The binder covers a broad, largely hydrophobic surface on a PABS domain-containing protein from Anisakis simplex. The target's strands form the floor of this site, with helices and loops from both ends of its chain along the sides. The binder is a 64-residue miniprotein with two helices.

Target sequence: MDITVAERDPVVKDIAKKWFGVKENNRYRIFIKDGVTVLKERMQQNQNFDVVILDSCYFGYEDAICCPTKPYLDESNIRLIRDTLSPNGIMAANMYALRDHDESFKTVINAYKNVFETCLVLDVMLEANKILVCYKRKIEHEDKEKEKIDKAIENIKVQFSLDFWDKY

Starting binder sequence: SLTPENAAILMMLLYSLIKQMAALMKERARRGGRNVEGIDREIRELERDAAKVQRALQSVLRQS

In silico complex, binder last:
């Protein structure tokens, strides 16, 4: 598995290495960079990701949408994410809103659906957040695929005793 | 069955725990080691929770 992390906070990188045993090597690297910058650099190298995970949040209170942050609502940046993905790749994004929840989530979902062929909304985070998963291909039975993913996560929660899931 | 979607979701959870750890360590440093018993309890709890997520993630990745 090949992992590239774009993290702007050096303390977060330090914690990952010192407390969670992350060792940087040819398959795991953490850059202290903006995520859009990393995506642009990967495109210049003509290399693809199989999975892009977007967990960029800002809780400044002036915006209804906290996750993803404003740069990741911009069509050119969403197209950049799509273009860095391999043909069967996926993008998974954390969605969180302080207010106007239905309209805020609809704004994010529509922005991503304008670029990606298919997006699913997952309710795997109890009562706080939603997860948006987007694909470059058509998914024939979206509701069934969503149920399958949700059920698999619930089974994982039980199997590994992840009963703390909703507090984070 | 077990899919890139599930691995991505588990990675999001793990990274959330790492970010929370970073926030606690910043606050611990700000206090200079004073009144940190509650923070240290939270850090230990986060370590235990993260270990469970790491095991789940490794299991999912082996099956894919």
């Amino acid at each position: 598995m090949d992992i590239t992390v774009a993290e702007r906070d050096p303390v977060v990188k330090d914690i990952a290495k010192k407390w969670f045993g992350v060792k940087e090597n040819n398959r795991y690297r953490i850059f202290i960079k903006d995520g859009v910058t990393v995506l642009k650099e990967r495109m210049q190298q003509n290399q693809n990701f199989d999975v892009v995970i977007l967990d960029s949040c800002y809780f400044g209170y002036e915006d209804a949408i906290c996750c993803p942050t404003k740069p990741y609502l911009d069509e050119s940046n969403i197209r950049l994410i799509r273009d860095t993905l391999s043909p069967n790749g996926i993008m998974a994004a954390n969605m969180y809103a302080l207010r106007d929840h239905d309209e805020s989530f609809k704004t994010v979902i529509n922005a991503y659906k304008n670029v990606f062929e298919t997006c699913l909304v997952l309710d795997v985070m109890l009562e706080a957040n939603k997860i948006l998963v987007c694909y470059k291909r058509k998914i024939e039975h979206e509701d069934k695929e969503k149920e399958k993913i949700d059920k698999a996560i619930e089974n994982i929660k039980v199997q590994f005793s992840l009963d703390f899931w909703d507090k984070y | 069955s077990l899919t890139p979607e599930n691995a991505a979701i588990l990675m999001m959870l793990l990274y959330s725990l790492i970010k929370q750890m970073a926030a606690l360590m910043k606050e611990r440093a700000r206090r200079g080691g004073r009144n940190v018993e509650g923070i240290d309890r939270e850090i230990r709890e986060l370590e235990r929770d993260a270990a469970k997520v790491q095991r789940a993630l490794q299991s999912v990745l082996r099956q894919s």

All structures and effects on binding described here are inferred by computation, and none has been observed experimentally. Each design edits the running best, initially the starting binder, and is compared with it.

## Design 1: Asn6Tyr and Met12Tyr

Asn6Tyr and Met12Tyr, both in the binder's first helix, are together predicted to be deleterious. Originally, Asn6 hydrogen-bonds to the backbone of target Ile149 and touches Ile153, while Met12 rests among target Ile53, Ala92, Ala93 and Ile131. The edited binder cannot be placed reliably, so its contacts are unknown. Crowding by either ring is plausible but unproven.

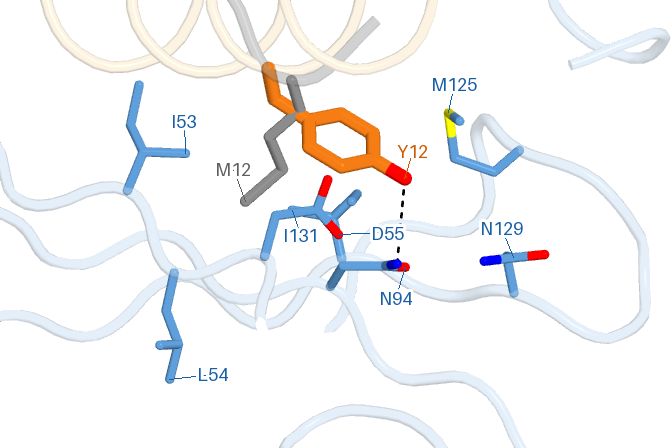
Met12Tyr near target Ile53, Asn94 and Ile131, with the old side chain gray, the new one orange and target residues blue. The close-ups each come from a single predicted structure, whose polar contacts are dashed; the text goes by what most predictions agree on, which may be fewer bonds.

## Design 2: Leu46Gln and Ala50Asn

In the second helix, the pair Leu46Gln and Ala50Asn is predicted to be deleterious. Gln46 keeps the leucine's contact with target Tyr168, and Asn50 keeps the alanine's with target Phe20. Polar amides may be poorer partners for these rings, since covering an amide costs it hydrogen bonds to water. The edits' separate effects are unknown.

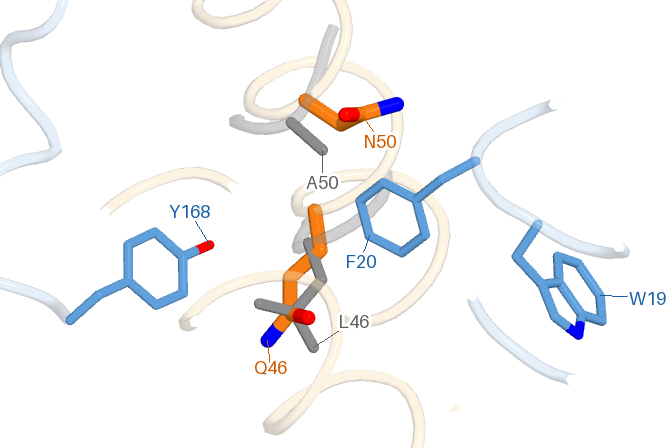
Leu46Gln and Ala50Asn with target Trp19, Phe20 and Tyr168.

## Design 3: Pro4Lys

Pro4Lys, at the start of the first helix, is predicted to be strongly beneficial. Proline touches only target Ile90, whereas lysine also reaches Val51 and hydrogen-bonds to the backbone of Asn88. Lysine probably suits this spot because its hydrocarbon stem can lie across nonpolar residues while its amine finds a carbonyl. Binder Leu2 also gains contact with target Lys148 and Ile149. This design becomes the running best.

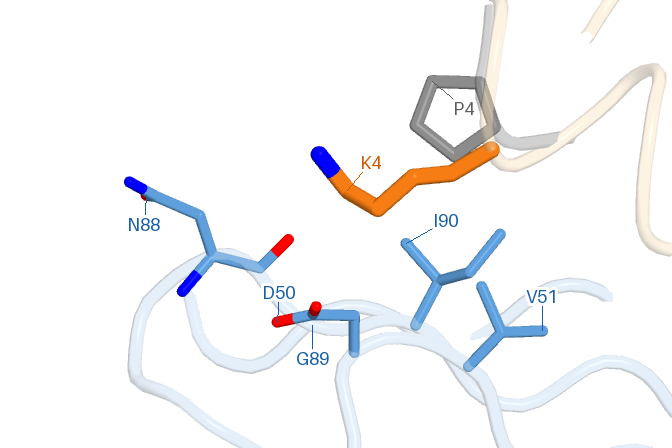
Pro4Lys with target Val51, Asn88 and Ile90.

## Design 4: Ser16Gly and Ala56Pro

Combining Ser16Gly in the first helix with Ala56Pro in the second is predicted to be strongly deleterious. Ser16 only grazes target Tyr168, and glycine makes no lasting contact. Pro56 keeps the alanine's contact with target Phe160 and adds Ile156, but binder Ser59 loses Phe160. Either edit could weaken its helix, as glycine is very flexible and proline lacks a backbone amide hydrogen.

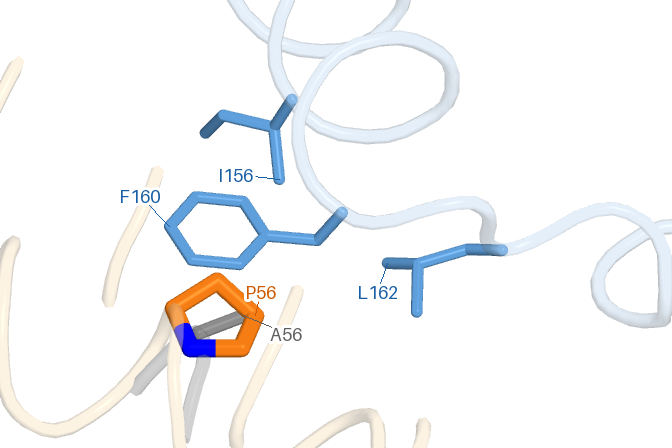
Ala56Pro with target Ile156, Phe160 and Leu162.

## Design 5: Leu17Asp

The prediction for Leu17Asp, midway along the first helix, is neutral. Leucine's contact with target Tyr168 gives way to a salt bridge with target Lys167. Nearby, binder Ile9, Leu10 and Leu13 lose target Trp165, while Leu13 picks up Met125 and Phe164. The gains and losses may simply cancel, and the edit is not kept.

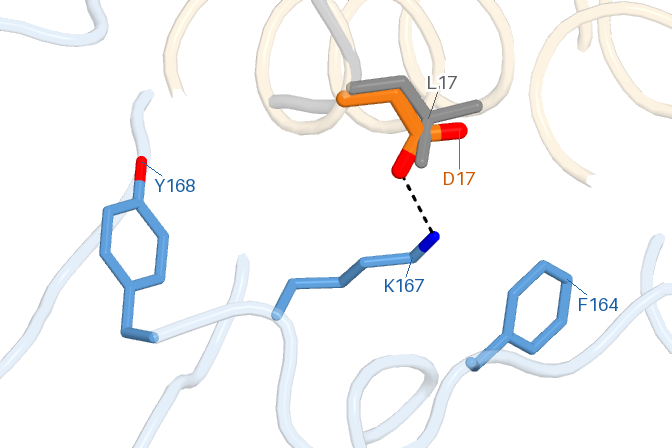
Leu17Asp with target Phe164, Lys167 and Tyr168.

## Design 6: Asp49Val

Asp49Val, in the second helix, is predicted to be deleterious. Aspartate touches target Phe164, forms a salt bridge with Lys167 and hydrogen-bonds to Tyr168. Valine retains only the Phe164 contact. Losing the polar interactions is the likely cost, though valine's weaker preference for helices may contribute.

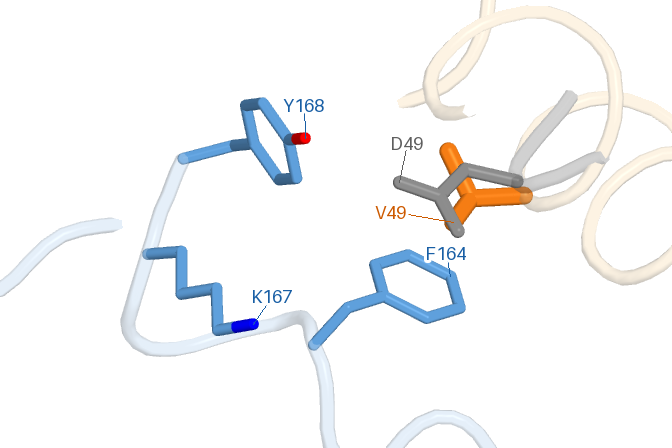
Asp49Val with target Phe164, Lys167 and Tyr168.

## Design 7: Lys4Glu

Reversing a charge with Lys4Glu is predicted to be deleterious. Glutamate still lies against target Val51 and Ile90, but its carboxylate cannot donate the hydrogen bond to the Asn88 backbone. It also brings negative charge near target Asp50. The comparison suggests that lysine's tip matters as well as its stem, and Lys4 stays.

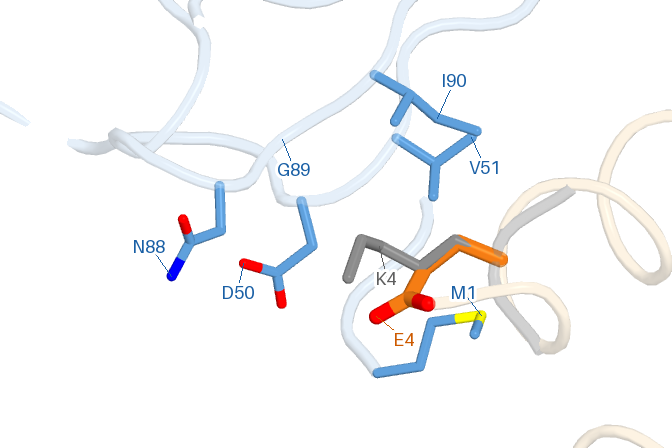
Lys4Glu with target Asp50, Val51, Asn88 and Ile90.

## Design 8: Leu2Ile and Gln58Lys

Leu2Ile, in the opening loop, and Gln58Lys, late in the second helix, are jointly predicted to be beneficial. Isoleucine touches target Lys148 and Ile149 just as leucine does, while Lys58 reaches target Val22 where glutamine has no lasting partner. Binder Met11 and Leu14 gain contact with target Phe20, although Met21 loses it. Neither edit can be credited alone, and both enter the running best.

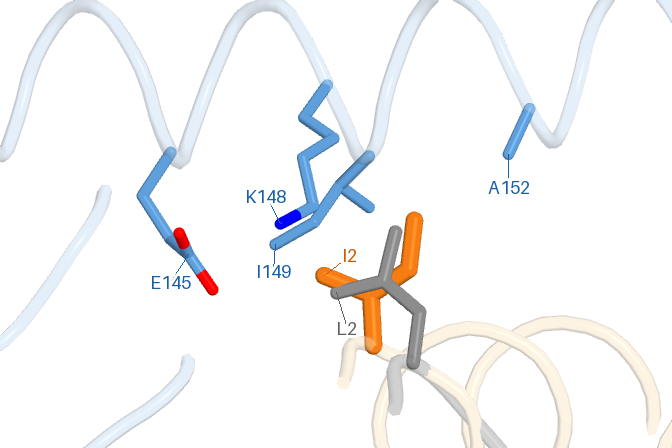
Leu2Ile with target Lys148, Ile149 and Ala152.

## Design 9: Glu5Trp and Tyr15His

A strongly deleterious effect is predicted for Glu5Trp with Tyr15His, both in the first helix. Trp5 keeps the glutamate's contacts with target Ile90, Tyr135 and Ile149 and adds Val133, but drops the hydrogen bond to Tyr135. His15 preserves tyrosine's hydrogen bond to target Glu7 and adds one to Asp55, yet loses Val12, Phe20, Ile32 and Lys33. The cause could be tryptophan's bulk, histidine's reduced nonpolar coverage, or both.

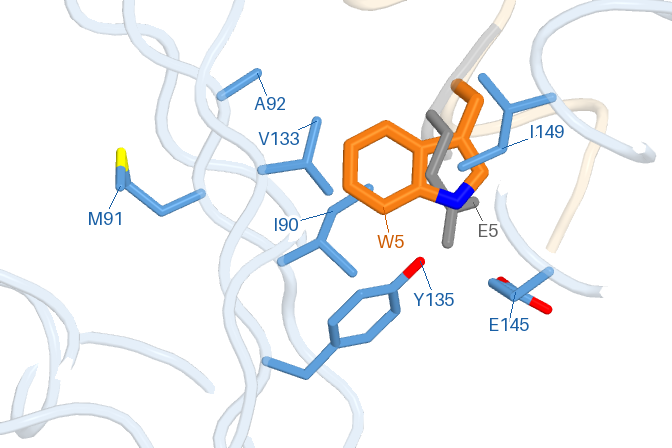
Glu5Trp with target Ile90, Val133, Tyr135 and Ile149.

## Design 10: Met12His

On its own, Met12His is predicted to be strongly deleterious. Histidine meets the same target residues as methionine, namely Ile53, Ala92, Ala93, Asn94 and Ile131, and even hydrogen-bonds to the Ala92 backbone. However, binder Ala8 loses target Ile53, and Met11 loses Phe20. A rigid polar ring probably fits this mostly nonpolar pocket poorly, and the new hydrogen bond does not appear to compensate.

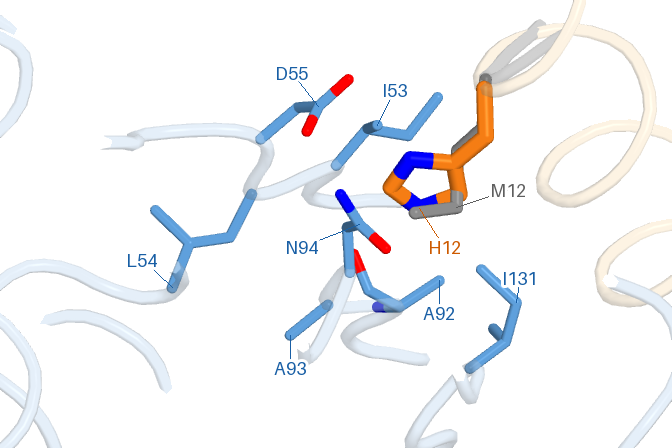
Met12His with target Ile53, Ala92, Asn94 and Ile131.

## Design 11: Glu5Pro

Glu5Pro is predicted to be neutral. Proline keeps the contacts with target Ile90, Tyr135 and Ile149. It gives up the hydrogen bond to Tyr135 but also removes a negative charge near target Glu145, so the effects may offset each other. Proline is generally easier to accommodate in a helix's first turn, as here, than farther along. The running best retains Glu5.

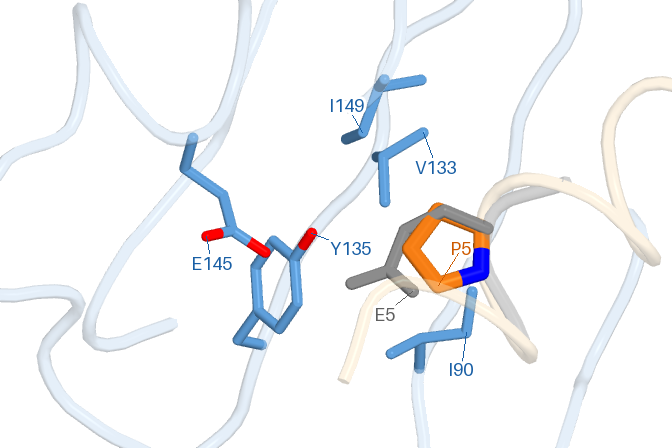
Glu5Pro with target Ile90, Tyr135, Glu145 and Ile149.

## Design 12: Ser16Asn and Val60Ala

Together, Ser16Asn and Val60Ala are predicted to be deleterious. Asparagine brushes target Tyr168 as lightly as serine does, and alanine loses the valine's marginal contact with target Ile156 near the end of the second helix. These small contact changes do not explain the result.

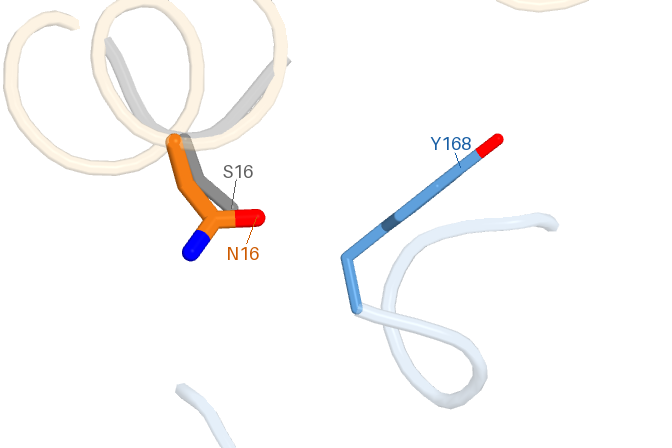
Ser16Asn beside target Tyr168.

## Design 13: Asn6Val and Leu13Lys

For Asn6Val with Leu13Lys, both in the first helix, the predicted effect is beneficial. Asn6 rests against target Ile153 and Ile156, whereas valine only skims them and Ala152. Leu13 touches target Trp165 and Tyr168; lysine lies along Met125 and Trp165 and hydrogen-bonds to the Trp165 backbone. Binder Ser16 also gains a hydrogen bond to the backbone of target Tyr168. Lysine's stem and tip may both be useful again, but the edit is not tested alone. Both edits are carried forward.

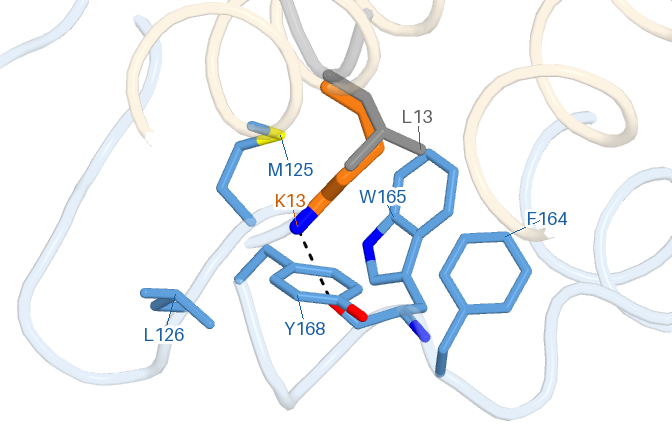
Leu13Lys with target Met125, Trp165 and Tyr168.

## Design 14: Met12Ile and Gln54Lys

Met12Ile paired with Gln54Lys is predicted to be neutral. Isoleucine keeps target Ile53, Asn94 and Ile131, exchanging Ala93 for Ala92 and Met125. In the second helix, Lys54 preserves both the glutamine's contact with target Trp19 and its hydrogen bond to that residue's backbone. Unless the edits mask each other, the pocket around binder position 12 seems to accept another aliphatic side chain. Neither edit is kept.

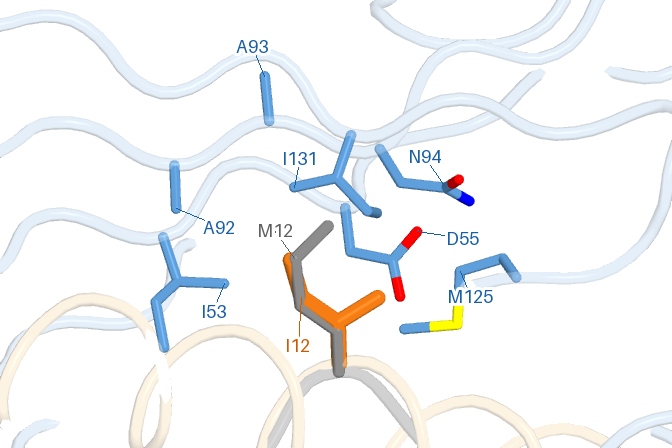
Met12Ile with target Ile53, Ala92, Met125 and Ile131.

## Design 15: Met11Phe and Leu61Gln

The combination of Met11Phe and Leu61Gln is predicted to be neutral. In the first helix, phenylalanine occupies the methionine's place among target Ile3, Phe20, Ile30 and Ile53, suggesting room for a nonpolar ring. At the end of the second helix, glutamine makes only glancing contact with target Tyr28, which leucine engages more fully. The running best is unchanged.

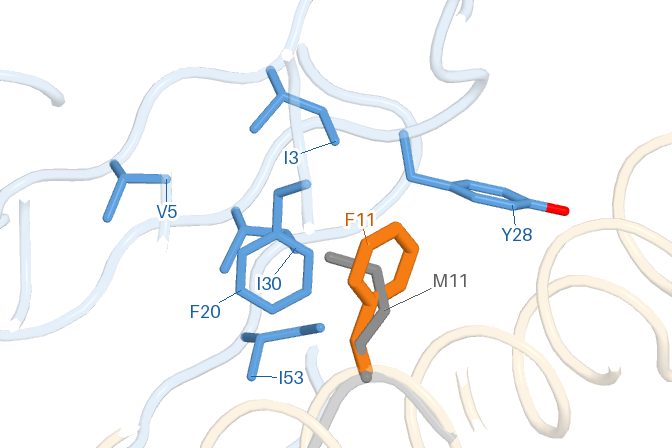
Met11Phe with target Ile3, Phe20, Ile30 and Ile53.

## Design 16: Lys4Arg and Gln20Val

Lys4Arg and Gln20Val, both in the first helix, are predicted to be neutral as a pair. Arginine keeps target Val51 and Ile90, exchanges Met1 for Tyr28, and forms a salt bridge with Asp50 in place of lysine's hydrogen bond to the Asn88 backbone. Val20 touches target Tyr168 as glutamine does, though binder Asp49 loses its hold on that tyrosine. The result is consistent with either long, positive side chain serving at position 4. Neither edit is adopted.

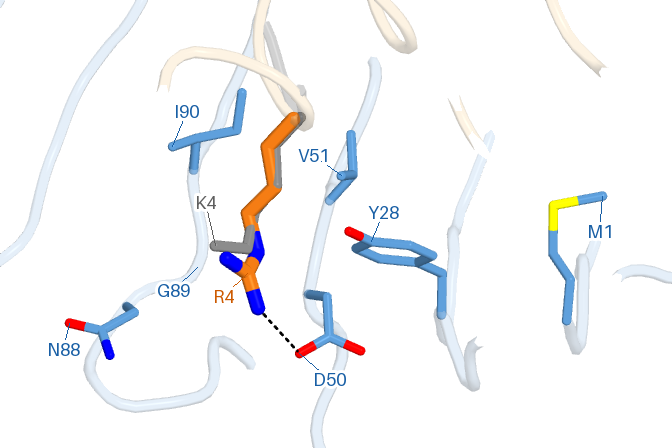
Lys4Arg with target Tyr28, Asp50, Asn88 and Ile90.

## What this target wants from a binder

The best binder overall is design 13, which carries Leu2Ile, Pro4Lys, Asn6Val, Leu13Lys and Gln58Lys. It is predicted to be a large improvement on the start, and its interface is modelled with confidence.

Final binder sequence: SITKEVAAILMMKLYSLIKQMAALMKERARRGGRNVEGIDREIRELERDAAKVQRALKSVLRQS

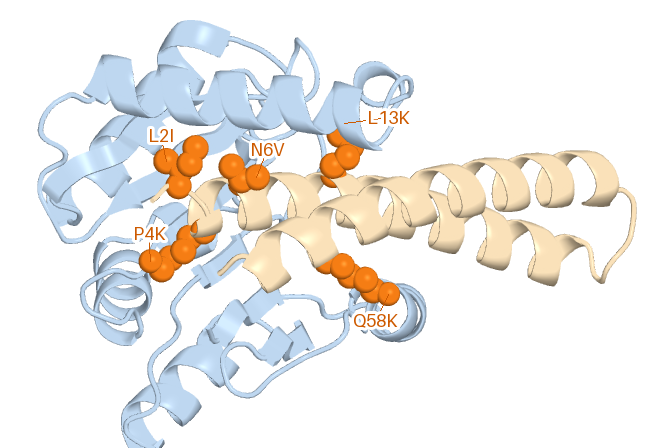
The final complex, with the target pale blue, the binder pale orange and side chains that differ from the start shown as orange spheres.

The predictions favor a first helix that lays nonpolar side chains across the site. Binder position 12 suits methionine, or probably isoleucine, against target Ile53 and Ile131, while position 11 appears to accept methionine or phenylalanine. Binder Ile9 and Leu10 cover target Trp165, and Leu14 and Ile18 cover Trp19 and Phe20, though these positions are never edited. Tyr15 combines nonpolar contact with a hydrogen bond to target Glu7.

Polar groups are favored where the target offers a partner. The clearest case is a long, positive side chain at binder position 4, crossing target Val51 and Ile90 toward Asp50 and the Asn88 backbone. Aspartate is preferred to valine at binder position 49, beside target Lys167 and Tyr168. Lys13 and Lys58 belong to beneficial pairs, so their individual value is less certain.

The predictions argue against histidine at binder position 12, glutamate at 4 and valine at 49. With evidence only from paired edits, they also discourage tyrosines at 6 and 12, tryptophan at 5 with histidine at 15, amides at 46 and 50, asparagine at 16 with alanine at 60, and glycine or proline well inside the helices.